# Reading the interface of a minibinder and an arginine repressor

An arginine projects from a loop at one end of this site, offering a partner a positive charge, a long aliphatic stem and exposed backbone. It belongs to the target, an arginine repressor from Clostridia, here paired with an 82-residue minibinder of two helices.

Target sequence: MKRARQQKILEIIRSRPVASQQELVEELRKAGFNVTQATVSRDLKELRLVKVATEEGWRYALPATELPAQEEKLRQLVQSAVVGIEVSGNLVVVKTLPGAAQGVASAVDRANWPEVIGTVAGDDTFIVVVRSARGLAQAVKARLYNLAFGER

Starting binder: SEAILARFRRNMSRLRRYHQQSMDHVAEYRRYAREEGDGEGDEEALAEDLRIIDEVEREANEQFRVLALQLILLAEAKLANQ

Co-folded model of the target and the binder:
């Protein structure tokens, strides 16, 4: 039952936009599963399903197909908009074209690099907060630099 | 059907490449940690840095495992609905 329920969850969110856990509970019940919101909440956590913003609103997404695409999108945004990268301790400071920082920072977050804790963006600058191991921020700078200025 | 299996193979291949890139970066993280070592206290600091990088590696591997499972479950469900 758990495997079949989780398969149905994946089918539902793939086939149509689902914006809430309650909506997912209702769809599962229509499919014949006797579930509570608590059960669905655990399933979402175990499958690492998250809501993402789209032009049509929020929906649950399948990270398995999104992460490789998000890395490619990150490469394109970094190549088009990044003008400088510097390290300060465990922070990587990224300079962008005016107005581009929030979009590039969001793409870094969506790439889901485990060494990155998060980002904070202004208009033409964003900061990547990196885990506190020596050399790790420098390695993350190198990764971003290769995306921005490396070979195609 | 063949279309379902072809899509599954494409998605799995992309996920494997993404995971391999992550593993290549973890190797670089270890190299940077060892190169940044210096004098007094270096062994303890290096050990802690490597422990953090081990956690990064474990999270990357768990991410791959969960996402690969998602692709498998989705493919099985689609094949069962033919």
């Amino acid at each position: 039952m758990k495997r079949a329920r989780q398969q149905k969850i994946l089918e539902i969110i793939r086939s149509r936009p689902v914006a809430s856990q309650q909506e997912l509970v209702e769809e599962l019940r229509k499919a014949g599963f006797n579930v509570t919101q608590a059960t669905v909440s655990r399933d979402l956590k175990e499958l690492r399903l998250v809501k993402v913003a789209t032009e049509e609103g929020w929906r649950y997404a399948l990270p398995a197909t999104e992460l490789p695409a998000q890395e490619e999108k990150l490469r394109q945004l970094v190549q088009s908009a990044v003008v400088g990268i510097e390290v300060s301790g465990n922070l990587v400071v990224v300079k962008t074209l005016p107005g581009a920082a929030q979009g590039v920072a969001s793409a870094v977050d969506r790439a889901n690099w485990p060494e990155v804790i998060g980002t904070v963006a202004g208009d033409d600058t964003f900061i990547v907060v990196v885990r506190s191991a020596r050399g790790l921020a420098q390695a993350v700078k190198a990764r971003l630099y290769n995306l921005a200025f490396g070979e195609r | 059907s063949e279309a379902i299996l072809a899509r599954f193979r494409r998605n799995m291949s992309r996920l494997r490449r993404y995971h391999q890139q992550s593993m290549d970066h973890v190797a670089e993280y270890r190299r940077y940690a060892r190169e940044e070592g210096d004098g007094e206290g270096d062994e303890e600091a290096l050990a802690e840095d490597l422990r953090i990088i081990d956690e990064v590696e474990r999270e990357a591997n768990e991410q791959f495992r969960v996402l690969a499972l998602q692709l498998i479950l989705l493919a099985e469900a689609k094949l069962a609905n033919q």

All structures are computed, and every verdict on binding comes from a prediction of the interface rather than a measurement. Each variant is made from, and compared with, the best design so far, called the reference.

## 1. D to A at position 49

D49, on the binder's second helix, lies against target A133 and R134, with a salt bridge to the arginine and a hydrogen bond to its backbone. The variant ranks higher and becomes the reference.

Alanine keeps only the packing, but binder A33 and L46 now reach target R134, and binder E36 meets target G135. The smaller side chain probably lets its neighbours settle around the loop.

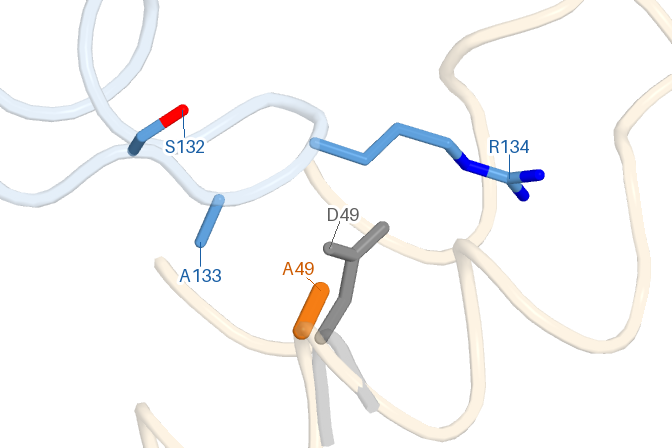
D to A at position 49, with the old side chain gray, the new one orange, and target S132, A133 and R134 blue. Here and below, any dashes link polar atoms that lie close in one sampled model; only those that persist from model to model count as bonds in the text.

## 2. Y to F at position 32

Y32, on the first helix, covers target G135, Q138 and A139. With phenylalanine, predicted affinity is lower.

The ring keeps those partners and adds target A142, while distant binder L74 loses target L10. The local contacts do not explain the preference for tyrosine.

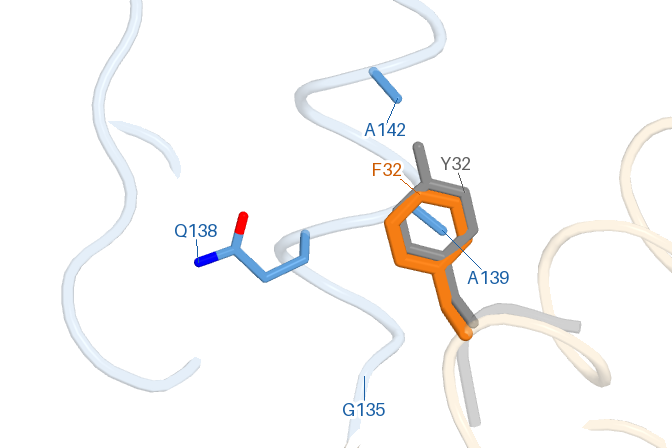
Y to F at position 32, beside target G135, Q138, A139 and A142.

## 3. E to L at position 36

E36, in the binder's connecting loop, rests on target R134 and G135. The leucine variant is a poorer predicted binder.

L36 touches target Q138 instead, so the cost may come from letting go of the target loop.

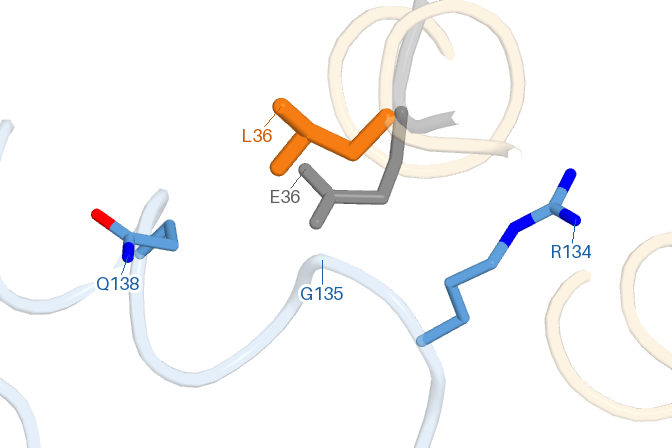
E to L at position 36, with target R134, G135 and Q138.

## 4. Y to L at position 18, A to I at position 49

On the first helix, Y18 contacts target L67, P68 and E71 and hydrogen-bonds to the A111 backbone. Binder A49 sits against target A133 and R134. The calculation strongly disfavors the pair.

No reliable binding mode emerges. Losing the ring or crowding the target loop could each be responsible.

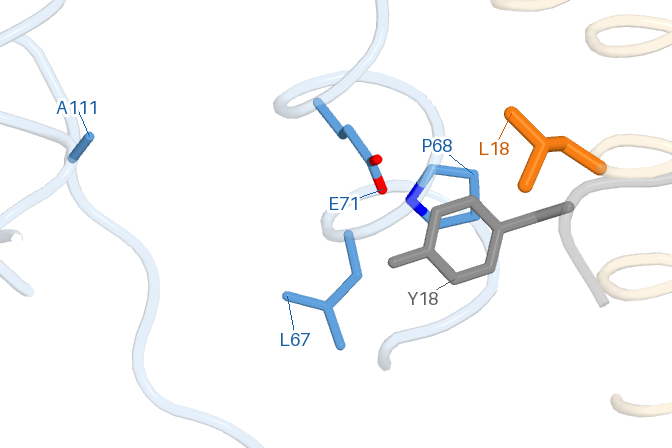
Y to L at position 18, with target L67, P68, E71 and A111.

## 5. Y to N at position 29, A to E at position 33

Y29 hydrogen-bonds to target E115 and R143 and leans on L136 and A139. A turn further along the first helix, binder A33 bonds through its backbone to target R134. This variant ranks far lower.

Its placement is uncertain. Asparagine may leave a hydrophobic patch uncovered, or glutamate may not fit beside the loop.

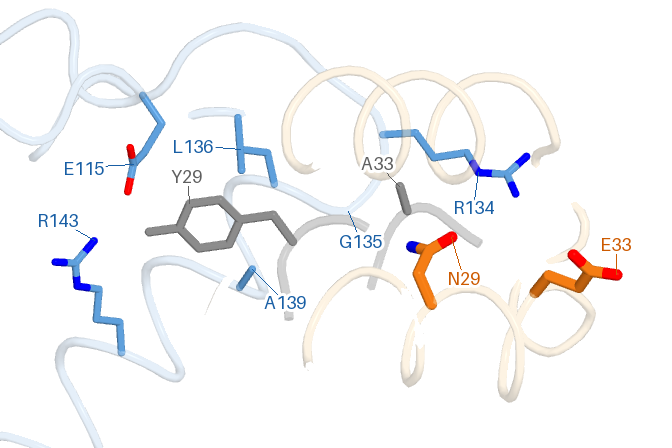
Y to N at position 29 and A to E at position 33, overlaid on the earlier pose near target E115, R134, L136 and R143.

## 6. I to F at position 52

I52, on the second helix, touches target R131 and A133. Predicted affinity is higher with phenylalanine, which is carried forward.

The ring spans target P114, E115, R131 and L136, suggesting that extra reach helps. Other contacts shift too: binder E36 gains a hydrogen bond to the target G135 backbone, while binder Y18 loses its bond to target A111.

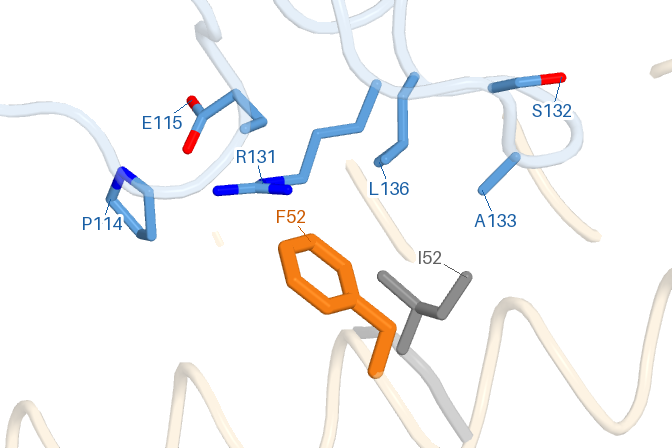
I to F at position 52, among target P114, E115, R131, A133 and L136.

## 7. A to Q at position 33, E to K at position 36

The backbones of A33 and E36 both hydrogen-bond to target R134, and E36 also holds target G135. The result is a much poorer predicted binder.

There is no trustworthy complex to inspect. Added bulk at 33 and a positive charge near the arginine are both plausible causes.

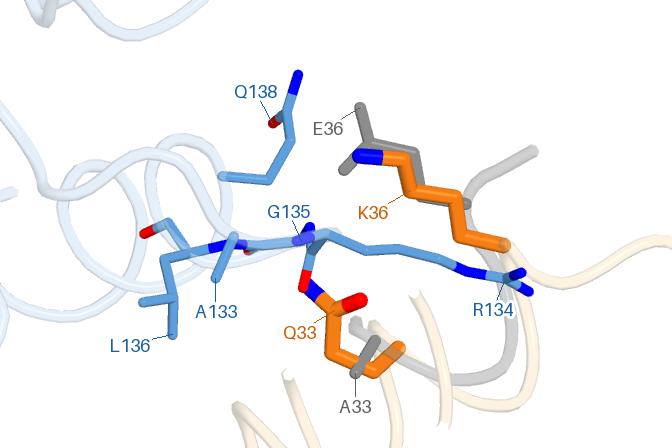
A to Q at position 33 and E to K at position 36, overlaid on the earlier pose by target R134, G135 and Q138.

## 8. E to N at position 36, A to P at position 45

E36 engages target R134 and G135, whereas A45, early in the binder's second helix, only grazes R134. Predicted affinity is far lower.

The binder cannot be placed with confidence. Proline may distort the helix, and asparagine may be too short to replace glutamate.

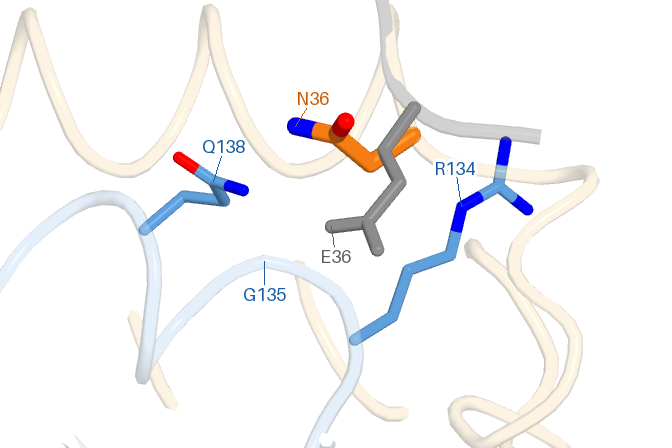
E to N at position 36, with target R134, G135 and Q138.

## 9. Q to F at position 70

Q70, late in the second helix, fits against target L47 and L62 and hydrogen-bonds to the L47 backbone. The mutation is strongly disfavored by the calculation.

F70 touches target L62 and T65 but cannot make that bond, and binder N11, L67 and L71 lose contacts along target P63 to T65. Despite the nearby leucines, this spot seems to need a polar group for the exposed backbone.

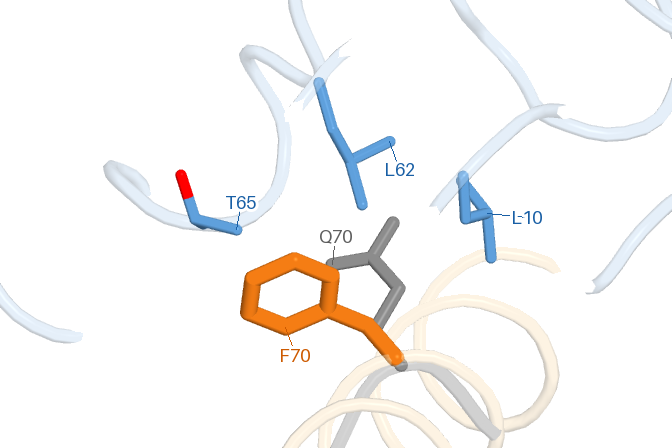
Q to F at position 70, with the old binder overlaid on the new pose near target L10, L62 and T65.

## 10. A to E at position 33, L to R at position 74

A33 makes its backbone bond to target R134, and binder L74 lies across target L10, E11 and R14. Together the mutations rank far lower.

The model finds no convincing arrangement. Arginine could be repelled by target R14, though glutamate at 33, shared with variant 5, is also suspect.

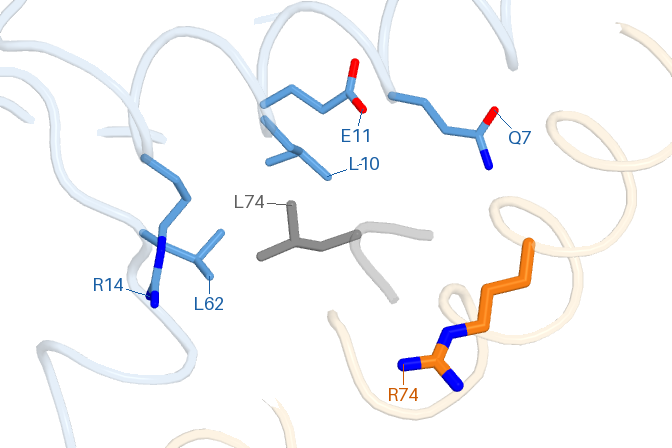
L to R at position 74, overlaid on the earlier pose beside target L10, E11 and R14.

## 11. A to Y at position 33

Here only A33, the backbone partner of target R134, changes. The variant is a far poorer predicted binder.

Its pose is unresolved, but the loss can be assigned to this position. Space beside the loop is probably tight, which also fits the variants carrying glutamate or glutamine here.

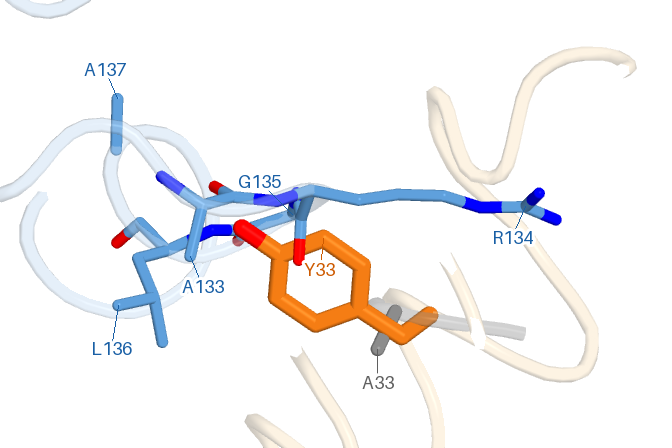
A to Y at position 33, overlaid on the earlier pose against target A133 to A137.

## 12. S to N at position 22, Y to W at position 29

On the first helix, S22 has no consistent partner, while Y29 bonds to target E115 and covers L136 and A139. The calculation favors this variant, making it the reference.

N22 hydrogen-bonds to target R143. W29 spreads over target G135, L136 and A139 and bonds to the R134 backbone, while binder H25 gains packing against target E115 and V140. The longer amide, the broader ring or both could account for the gain.

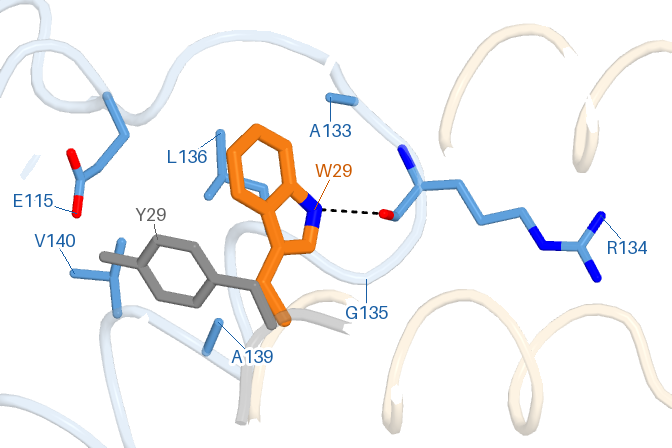
Y to W at position 29, with target E115, R134, G135, L136 and A139.

## 13. L to F at position 71, N to I at position 81

L71 rests on target A64, and N81, near the binder's C terminus, brushes target E11. Predicted affinity is much lower.

F71 moves to target T65, and I81 lies against target E11. Binder L67 and Q70 also pick up T65 as binder N11 loses it. The ring may be shifting the helices, although the two mutations are not separated.

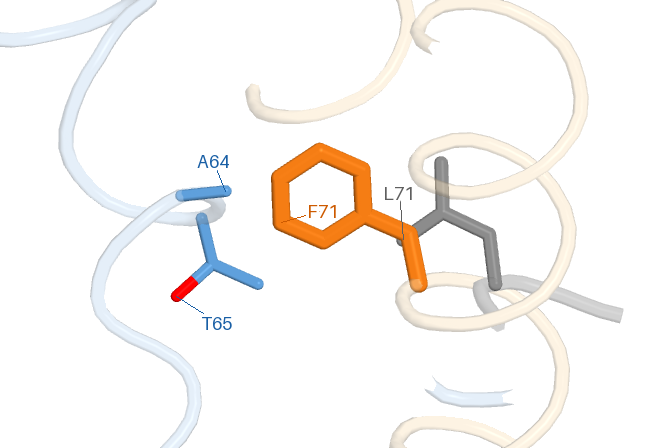
L to F at position 71, with target A64 and T65.

## 14. H to E at position 25, L to Y at position 67

H25 hydrogen-bonds to target E115 and contacts A139, V140 and R143. On the other helix, binder L67 sits on target P63 and A64. This combination ranks far lower.

Without a dependable pose, the likely explanations are repulsion from target E115 and an oversized ring at 67.

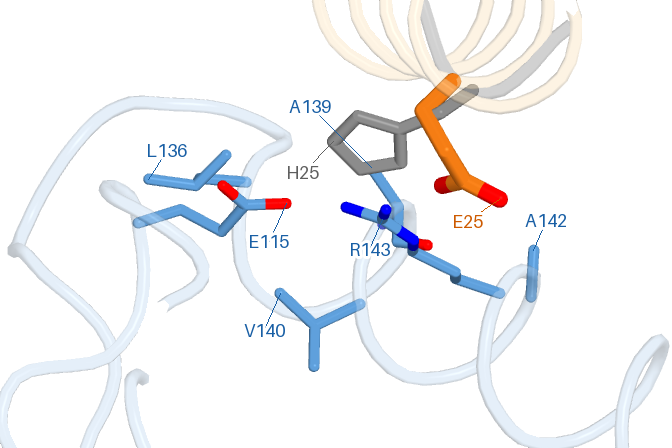
H to E at position 25, with target E115, A139, V140 and R143.

## 15. Q to S at position 21, K to E at position 78

Q21 only skims target E71 and R75, while binder K78 puts a positive charge close to target R14. The variant is a better predicted binder, and both mutations stay.

S21 hydrogen-bonds to target E71, and E78 forms a salt bridge with target R14. Turning repulsion into attraction is an appealing explanation, but the serine may contribute too.

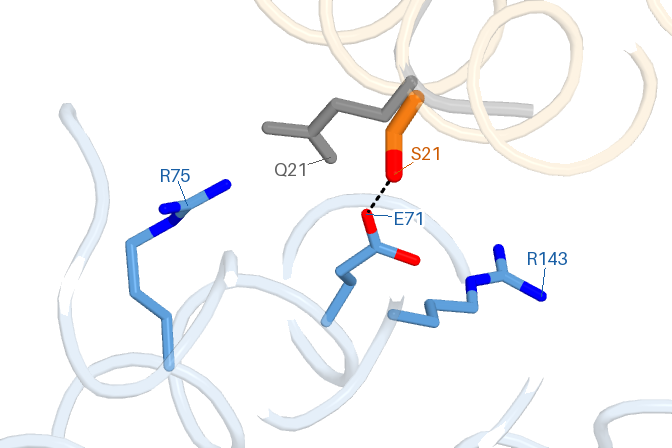
Q to S at position 21, with target E71, R75 and R143.

## 16. R to D at position 34

R34, on the first helix, makes only marginal contact with target R134. Predicted affinity is essentially unchanged, and the reference stands.

D34 is equally peripheral, presumably too loosely engaged for its charge to matter.

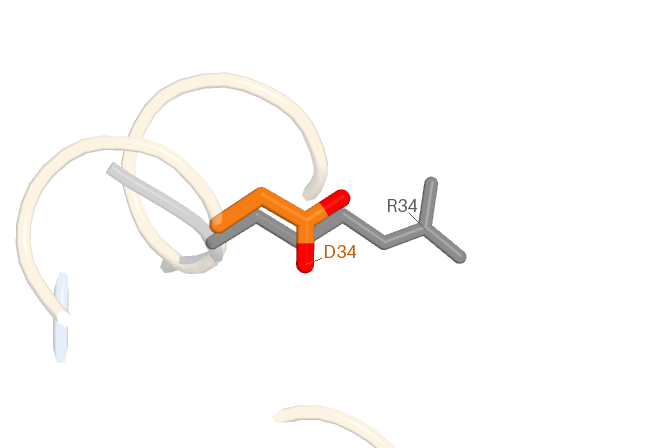
R to D at position 34, with no target residue near enough to draw.

## 17. F to M at position 52, E to Q at position 62

In the current reference, F52 touches just target A133, and binder E62 hardly reaches target R48. The variant ranks about level and is not kept.

M52 and Q62 reproduce those contacts, though binder L74 loses target R14. Methionine's long nonpolar chain apparently substitutes for the ring.

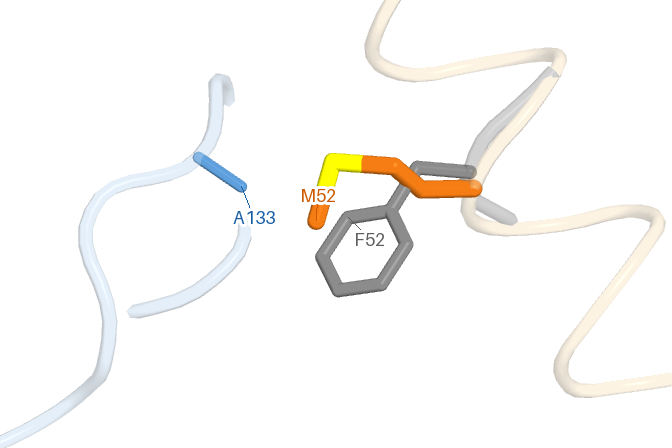
F to M at position 52, beside target A133.

## What this target wants

The best design is variant 15, which ranks far higher than the start and has a confidently predicted interface. It carries S21, N22, W29, A49, F52 and E78.

Final binder: SEAILARFRRNMSRLRRYHQSNMDHVAEWRRYAREEGDGEGDEEALAEALRFIDEVEREANEQFRVLALQLILLAEAELANQ

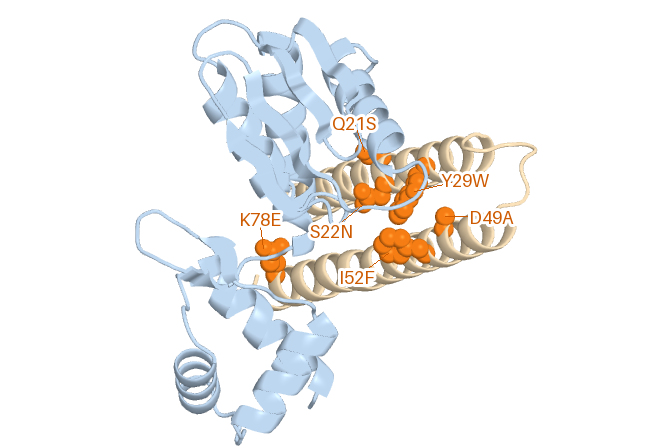
The final complex, with the target pale blue, the binder pale orange and side chains that differ from the start as orange spheres.

Around the target's R134 loop, the predictions favor a close fit: alanine at binder positions 33 and 49, glutamate at 36, tyrosine at 32 and a long hydrophobic side chain at 52. Tryptophan at 29 and asparagine at 22 are favored together, supplying packing and hydrogen bonds.

At the other end, they favor glutamine at 70 to meet the target backbone, and an acid at 78 facing target R14, tested together with serine at 21. Binder Y18, H25, L67, L71 and L74 provide packing that seems worth keeping, though each was changed only in a pair.

The predictions disfavor bulk at 33 and hydrophobic replacements at 36 or 70. On less direct evidence, they also argue against proline in the second helix and like charges facing across the interface. Charge appears to matter little at the peripheral positions 34 and 62.